# A nanobody against prefoldin subunit beta

A lone aspartate is the only charged side chain at this site on prefoldin subunit beta from Pyrococcus horikoshii. Around it lies a mostly helical surface rich in glutamine, leucine and isoleucine. All structures and outcomes here are computed predictions, with no binding measured.

Target: MQNIPPQVQAMLGQLDTYQQQLQLVIQQKQKVQADLNEAKKALEEIETLPDDAQIYKTVGTLIVKTTKEKAVQELKEKIETLEVRLNALNRQEQKINEKVKELTQKIQAALRPPTAG

Starting nanobody: EVQLVESGGGVVQPGGSLRLSCAASGFKFPISSMYWYRQAAGIERELIASIYIGIVLGYVDSVKGRFTISRDNSENTMYLQMNSLRAEDTGLYYCAAAYGFVSAGDPDDLYWGQGTLVTVSS

Structure prediction before any mutation:
Amino acid sequence: MQNIPPQVQAMLGQLDTYQQQLQLVIQQKQKVQADLNEAKKALEEIETLPDDAQIYKTVGTLIVKTTKEKAVQELKEKIETLEVRLNALNRQEQKINEKVKELTQKIQAALRPPTAG
Amino acid sequence: EVQLVESGGGVVQPGGSLRLSCAASGFKFPISSMYWYRQAAGIERELIASIYIGIVLGYVDSVKGRFTISRDNSENTMYLQMNSLRAEDTGLYYCAAAYGFVSAGDPDDLYWGQGTLVTVSS
């Protein structure tokens, strides 16, 4: 155990960093997915209301009246933005996973030299 | 909440084999580091094997070639395959885990199981 080469110990530290980055991306994805589900549910509900329904939204500390048409537009824009964000997070996760795989292979090679052919 | 549960200990004759398991649950984040320690009577705990994700980092010299550490695909269960057991392998075997890489010999950063007893006697 204390025989781990210093360069392998350094690579394990780097791998820890990638694992921490991966956890952050996963947490961000979970939040974005929850927000996306909430926005989609809100859009579903608001579309069942009469066109002249009185709708209120929060803006900071204020409660502001809006229209069904404006609320629907804002929800659709929010959904689109969240979907773009989720796709970016998925790509980021994929890139981190690739780096983890490459570094893992380097560590394994350094710990257990390959057998001749 | 956090729990490490060892199993697979027992009484075995010299030259025999045992397979220990450690099931991890209740961790908030994925576990990167897992370890097997053992403690014989009157002796301090000894780190005998370590694994990082699926990478075997090493073994103490006294068990090299006889013991094999591994993890399953879920990375929540760790194993120790113990072959060619000797009387000096008798002791209490502990599972330990950490969220990240922990250098050997630093037990203060580890979560611990309660241990499983291995007795090698004729």
């Amino acid at each position: 155990m204390q025989n781990i080469p210093p360069q392998v110990q350094a690579m394990l530290g780097q791998l820890d960093t990638y694992q921490q980055q991966l956890q952050l991306v996963i947490q961000q994805k979970q939040k974005v997915q929850a927000d996306l589900n909430e926005a989609k549910k809100a859009l579903e509900e608001i579309e069942t209301l009469p066109d002249d329904a009185q709708i209120y939204k929060t803006v900071g500390t204020l409660i502001v009246k809006t229209t069904k048409e404006k609320a629907v537009q804002e929800l659709k824009e929010k959904i689109e933005t969240l979907e773009v964000r989720l796709n970016a997070l998925n790509r980021q996760e994929q890139k981190i996973n690739e780096k983890v795989k490459e570094l893992t292979q380097k560590i394994q090679a350094a710990l257990r030299p390959p057998t001749a052919g | 909440e956090v729990q490490l549960v060892e199993s697979g200990g027992g009484v075995v004759q010299p030259g025999g084999s045992l397979r220990l398991s450690c099931a991890a649950s209740g961790f908030k984040f994925p576990i990167s580091s897992m370890y097997w320690y053992r403690q014989a009577a009157g002796i301090e705990r000894e780190l005998i094997a370590s694994i990082y994700i699926g990478i075997v980092l090493g073994y103490v010299d006294s068990v090299k070639g006889r013991f094999t550490i591994s993890r399953d695909n879920s990375e929540n269960t760790m194993y120790l395959q113990m072959n060619s057991l000797r009387a000096e392998d008798t002791g209490l075997y502990y599972c330990a885990a950490a969220y990240g890489f922990v250098s050997a010999g630093d037990p203060d950063d580890l979560y611990w199981g309660q241990g499983t007893l291995v007795t090698v006697s004729s």

Numbering is sequential along each chain, rather than by an antibody scheme, and the aspartate is target D16. Every mutation is made in the binder, starting from the baseline, the best design so far.

## CDR2 and the target's N-terminus

Rank G58T against the baseline: which binds more strongly?

Prediction: Neither; they look equivalent. Glycine only grazes target M1, whereas threonine rests against target Q2 and I4. The added contacts bring no clear benefit, perhaps because a chain end offers little firm support.

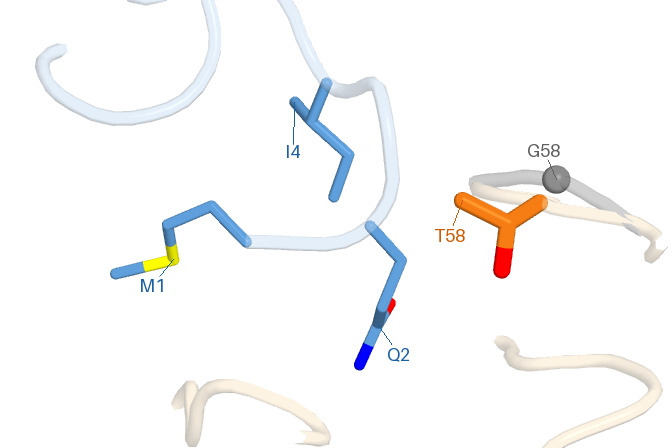
G58T near target M1, Q2 and I4, with the old side chain gray, the new one orange and target residues blue. Dashes in these pictures mark polar contacts in a single prediction; the text follows the consensus of the predictions, so the two can differ.

## The loops along the helical face

What happens to binding with P30R/F101Y/A104G?

Prediction: It is roughly unchanged. In CDR1, arginine loses proline's contact with target Q23. In CDR3, tyrosine trades phenylalanine's packing against target I4 and Q9 for D16, keeping the L12 contact and the backbone hydrogen bond to D16.

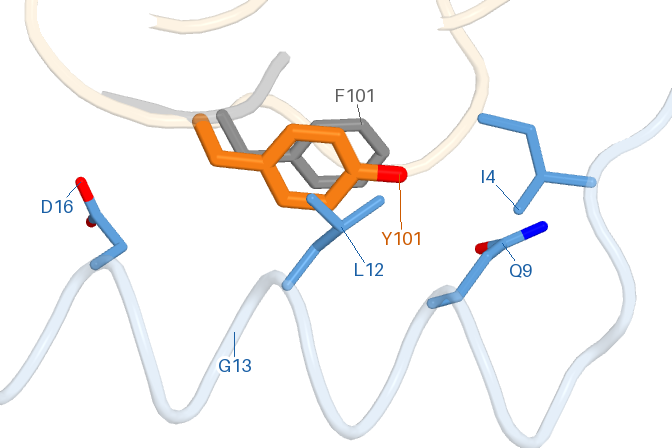
F101Y beside target I4, Q9, L12 and D16.

In which direction does F29G/I53D/G100R/F101Y shift affinity?

Prediction: Sharply downward. The mutant cannot be placed reliably, so its contacts offer no explanation. Originally, binder F29 lies against target Q23 and binder I53 against target Q19, and losing these hydrophobic side chains may contribute.

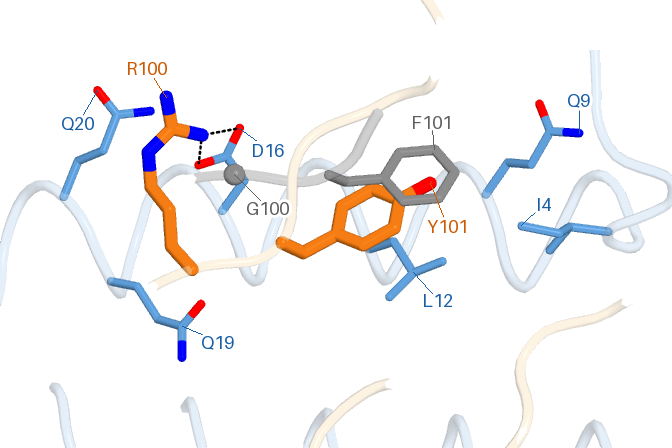
F101Y and G100R with target L12, D16, Q19 and Q20.

Could P30S/G58E/G100R/A104S cost the binder some of its grip?

Prediction: Yes, the grip loosens greatly. The replaced residues contact target Q23 and brush M1 and D16, but no dependable arrangement emerges for their successors. G100R appears in the previous mutant too, though neither isolates it.

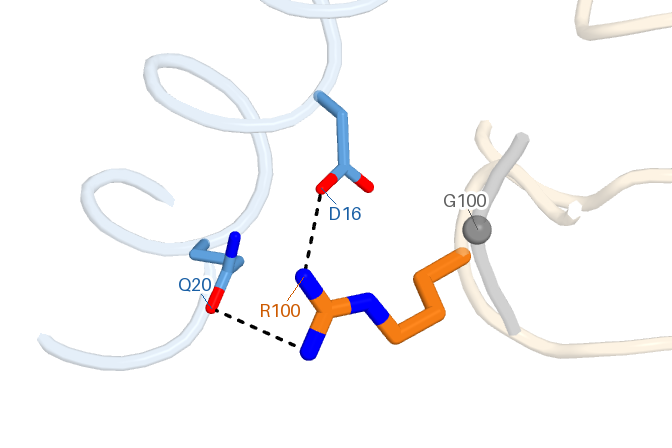
G100R with target D16 and Q20.

What does F29S/F101Y/A104G do to affinity?

Prediction: It leaves affinity about the same. Serine gives up the ring's contact with target Q23, Y101 again settles against target L12 and D16, and binder S103 gains a hydrogen bond to target Q9. F29 seems dispensable in this combination.

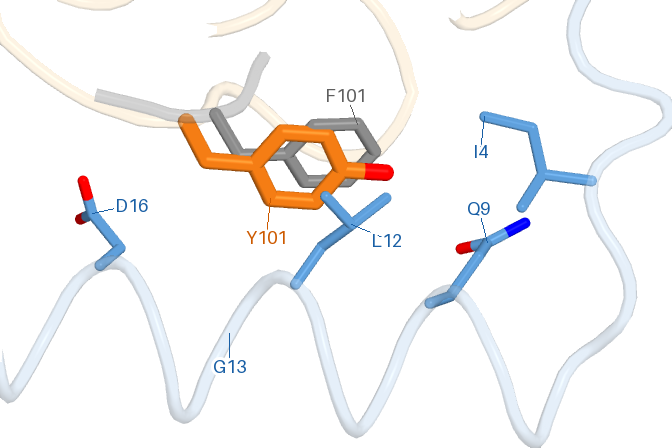
F101Y among target I4, Q9, L12 and D16.

Does the P30S/Y99P/G100R/A104S mutant hold on more tightly?

Prediction: Seemingly not; its grip stays similar. Where glycine only skims target D16, R100 forms a salt bridge with it and reaches target Q20. Meanwhile, S30 loses target Q23 and binder I55 loses target Q108.

This mutant differs from the much weaker P30S/G58E/G100R/A104S only by carrying Y99P instead of G58E. That suggests the glutamate is harmful, the proline compensates, or both.

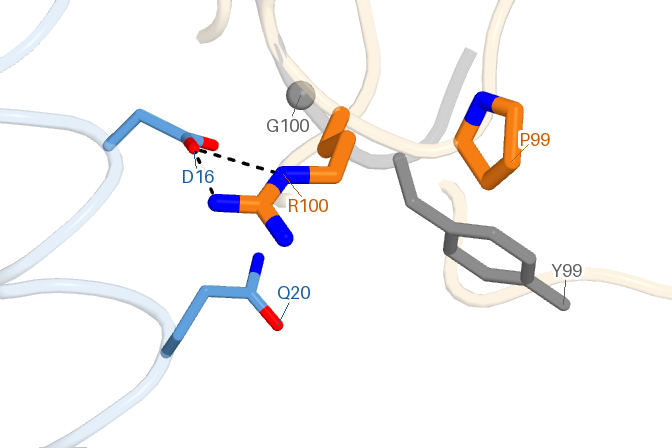
G100R and Y99P with target D16 and Q20.

## CDR2, CDR3 and the leucine patch

Which binds more strongly, S50I/Y52V/I53T/F101W or the baseline?

Prediction: Neither stands out. Binder Y52 covers target L12, L15 and D16 and hydrogen-bonds to D16, while valine retains only L12. W101 keeps target I4 and L12 but lacks the backbone bond to D16. The nanobody shifts, bringing its F29 against target I26 and Q27, which may offset the losses.

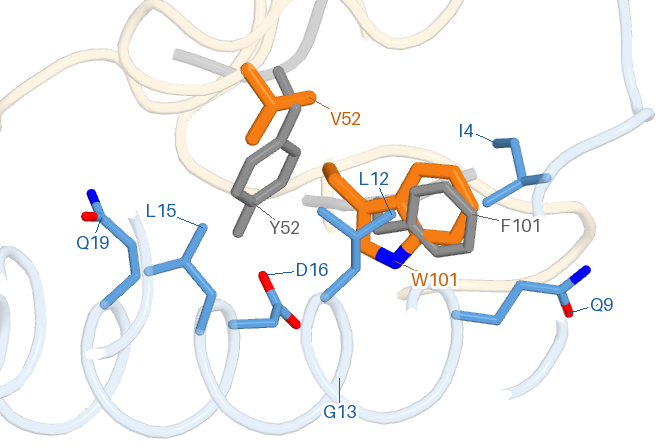
F101W and Y52V near target I4, L12, L15 and D16.

What happens to binding if we go with F101Y/A104G/D109Y?

Prediction: Very little changes. Y101 makes its familiar exchange of target I4 and Q9 for packing against D16. Neither G104 nor Y109, both in CDR3, holds a lasting contact with the target.

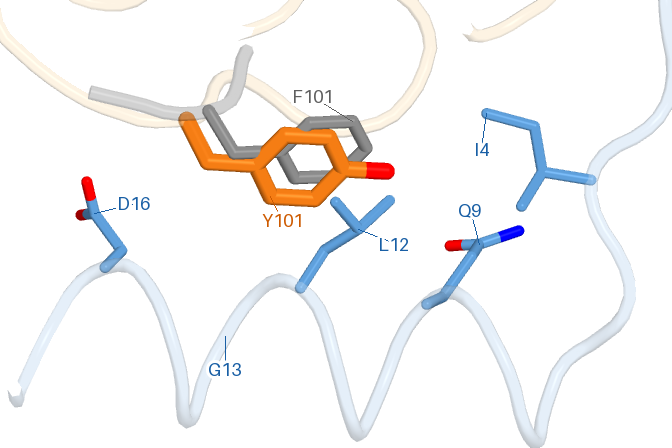
F101Y with target Q9, L12, G13 and D16.

Which way does F29G/P30R/F101Y/A104G move affinity?

Prediction: Neither way; affinity is likely unchanged. Both CDR1 positions let go of target Q23, but R30 hydrogen-bonds to target Q19, and Y101 behaves as before. Gains and losses plausibly cancel.

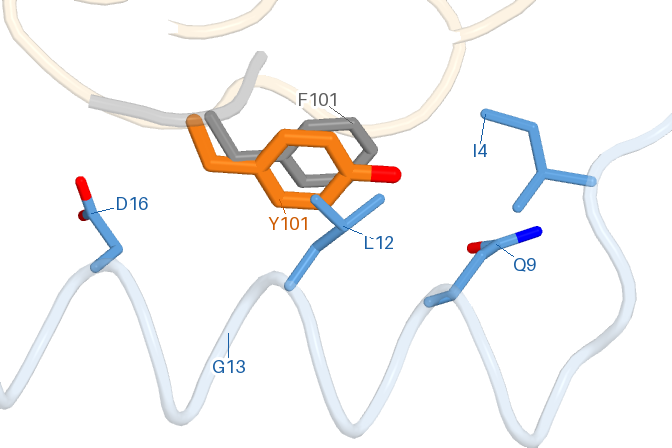
F101Y alongside target I4, Q9, L12 and D16.

Could F29G/I53L/F101Y/D108S loosen the binder's hold?

Prediction: No, the grip stays as before. Leucine keeps isoleucine's contact with target Q19 and adds L15, a natural hydrophobic partner, while G29 loses target Q23. Since F29G and F101Y are tolerated together, suspicion for the earlier F29G/I53D/G100R/F101Y drop moves toward I53D, without proof. The starting design remains the baseline.

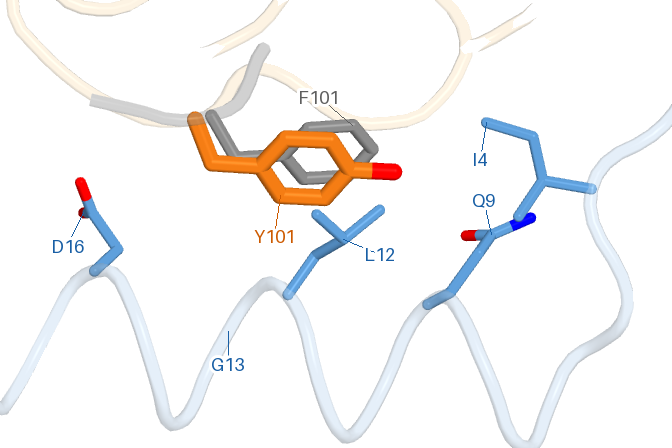
F101Y next to target I4, L12, G13 and D16.

## Around the target's aspartate

A basic question: what does G54D/G100R/F101Y do to affinity?

Prediction: It raises affinity, and all three mutations enter the baseline. R100 replaces glycine's glancing contact with packing against target D16 and Q20 and a salt bridge to D16. Y101 presses on the same aspartate, while D54 in CDR2 has no stable partner. Charge pairing is a plausible cause, although earlier mutants show that G100R does not guarantee a gain.

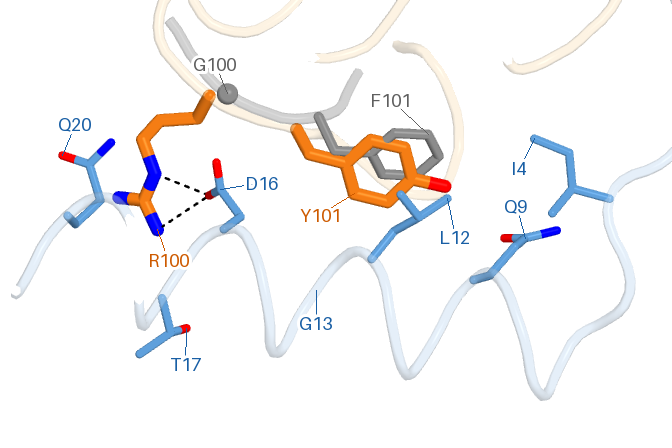
F101Y and G100R around target L12, D16 and Q20.

Does the P30R/I53D/R100G/S103P mutant grip the target more tightly?

Prediction: Seemingly not; its grip loosens, and the baseline stands. Returning to G100 removes the salt bridge to target D16 and the packing against Q20. R30 preserves contact with target Q23, and D53 gains a hydrogen bond to target Q19. The lost bridge may explain the drop, but placing a charge near target L15 could also cost something.

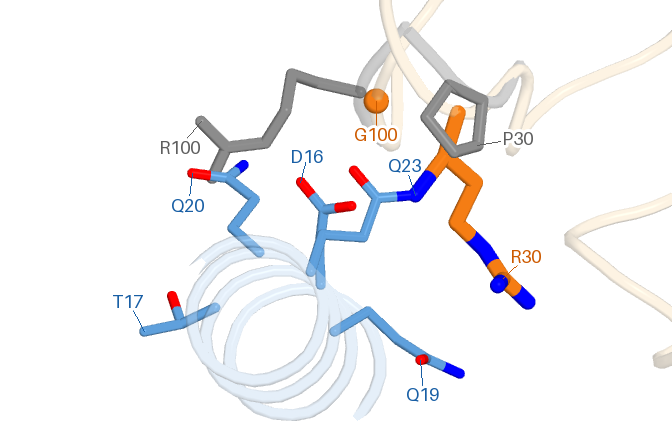
R100G and P30R with target D16, Q19, Q20 and Q23.

## CDR1, CDR3 and the glutamines

Rank P30R/I31P/S32L/G105P against the baseline: which binds more strongly?

Prediction: The mutant appears slightly stronger, and all four mutations carry forward. Binder S32 only brushes target D16 and Q20, whereas leucine lies against Q19. R30 loses target Q23 as binder F29 picks it up. The prolines make no persistent contact and might stiffen their loops, but no single mutation can take the credit.

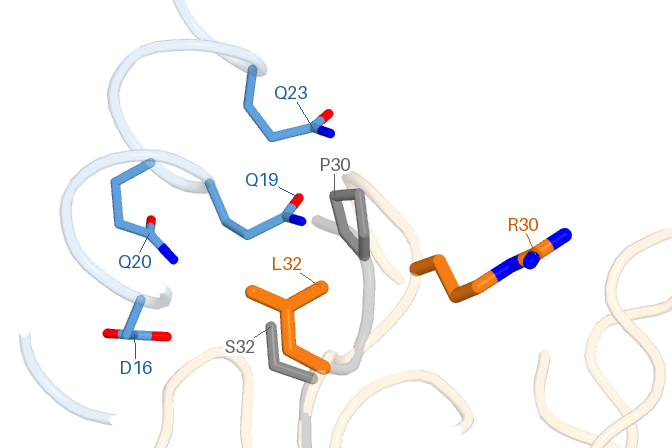
S32L and P30R near target D16, Q19, Q20 and Q23.

What happens to binding with Y99E alone?

Prediction: It improves, and E99 joins the baseline. The CDR3 tyrosine just grazes target Q20, glutamate has no regular partner on the target, and binder Y52 loses its hydrogen bond to the backbone of target D16. These contacts do not explain the gain.

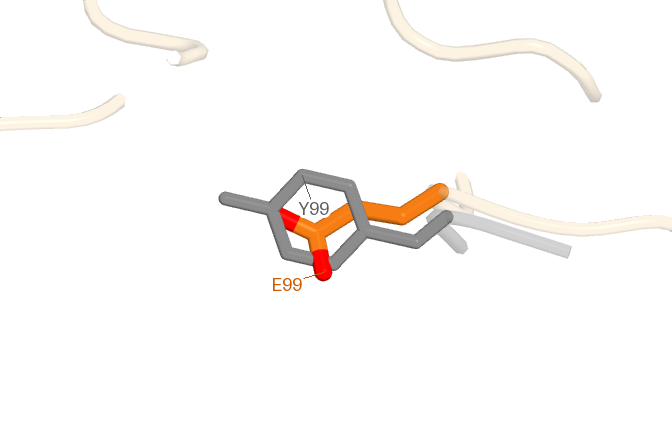
Y99E, with no target residue close enough to be drawn.

In which direction does R100T shift affinity?

Prediction: Downward, so R100 stays. Short, neutral threonine scarcely reaches target D16 and Q20 and cannot form the salt bridge. Hydrogen bonds gained by binder Y52 and K64 do not make up the difference. This single mutation isolates arginine's value in this baseline, probably a matter of both reach and charge.

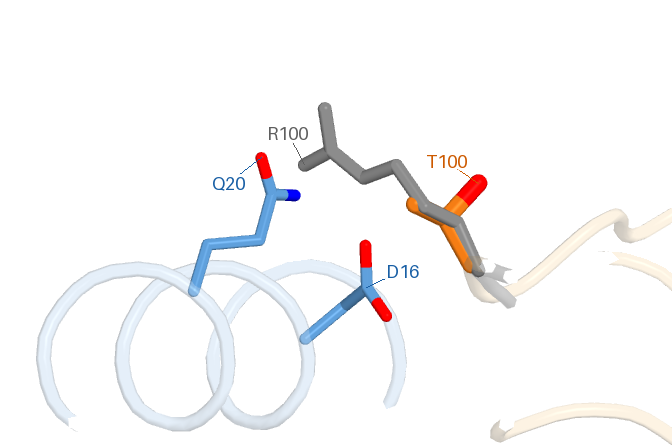
R100T beside target D16 and Q20.

Could L32R cost the binder some of its grip?

Prediction: No, it stays about the same, and L32 is retained. Arginine keeps the contact with target Q19, hydrogen-bonds to Q23 and forms a salt bridge with D16. However, binder R100 loses its own bridge to that aspartate, so the arginines appear to compete for one partner.

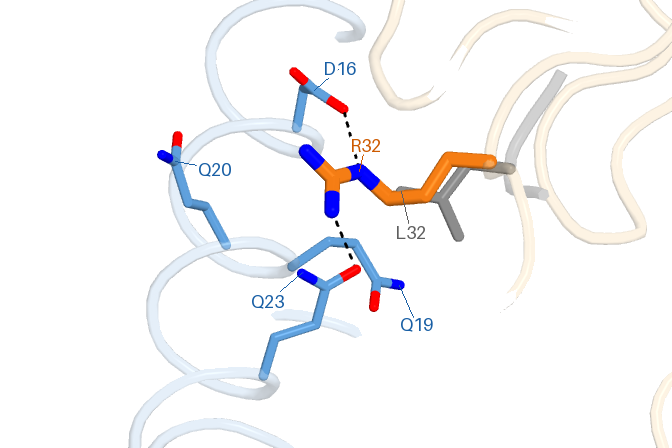
L32R with target D16, Q19, Q20 and Q23.

## The whole interface

The best design carries P30R/I31P/S32L/G54D/Y99E/G100R/F101Y/G105P. It is predicted to bind far better than the starting nanobody, with moderate confidence in the modelled interface.

Final nanobody: EVQLVESGGGVVQPGGSLRLSCAASGFKFRPLSMYWYRQAAGIERELIASIYIDIVLGYVDSVKGRFTISRDNSENTMYLQMNSLRAEDTGLYYCAAAERYVSAPDPDDLYWGQGTLVTVSS

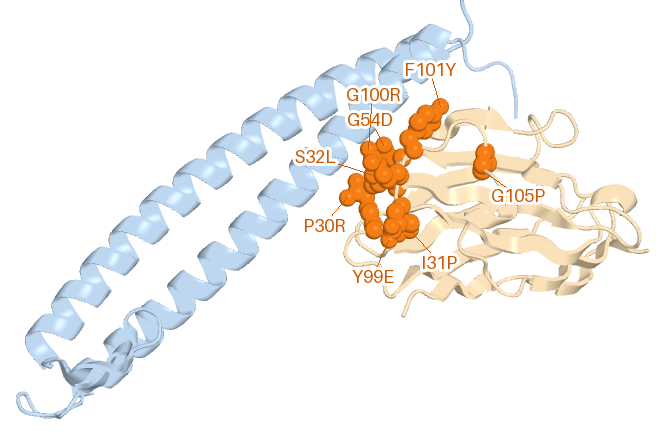
The final complex, with the target pale blue, the binder pale orange and side chains that differ from the start as orange spheres.

The predictions favor a binder that surrounds target D16. Arginine at binder position 100 supplies the salt bridge, Y52 adds a hydrogen bond, and an aromatic residue at 101 bonds through its backbone while covering target L12. Of these, only R100 is tested alone.

Hydrophobic side chains carry much of the remaining interface. Binder I53 meets target L15 and Q19, binder L57 meets target I4 and L12, and binder I55 meets target T104, I107 and Q108. In CDR1, L32 covers target Q19, and F29 covers target Q23, I26 and Q27. Glutamate is favored over tyrosine at binder position 99, for reasons that remain unclear.

The predictions argue against replacing R100 with a short neutral residue, and show no gain from a second arginine at target D16 or extra contacts at the target's N-terminus. Acidic residues at binder positions 53 and 58 also deserve caution, although they appear only alongside other mutations.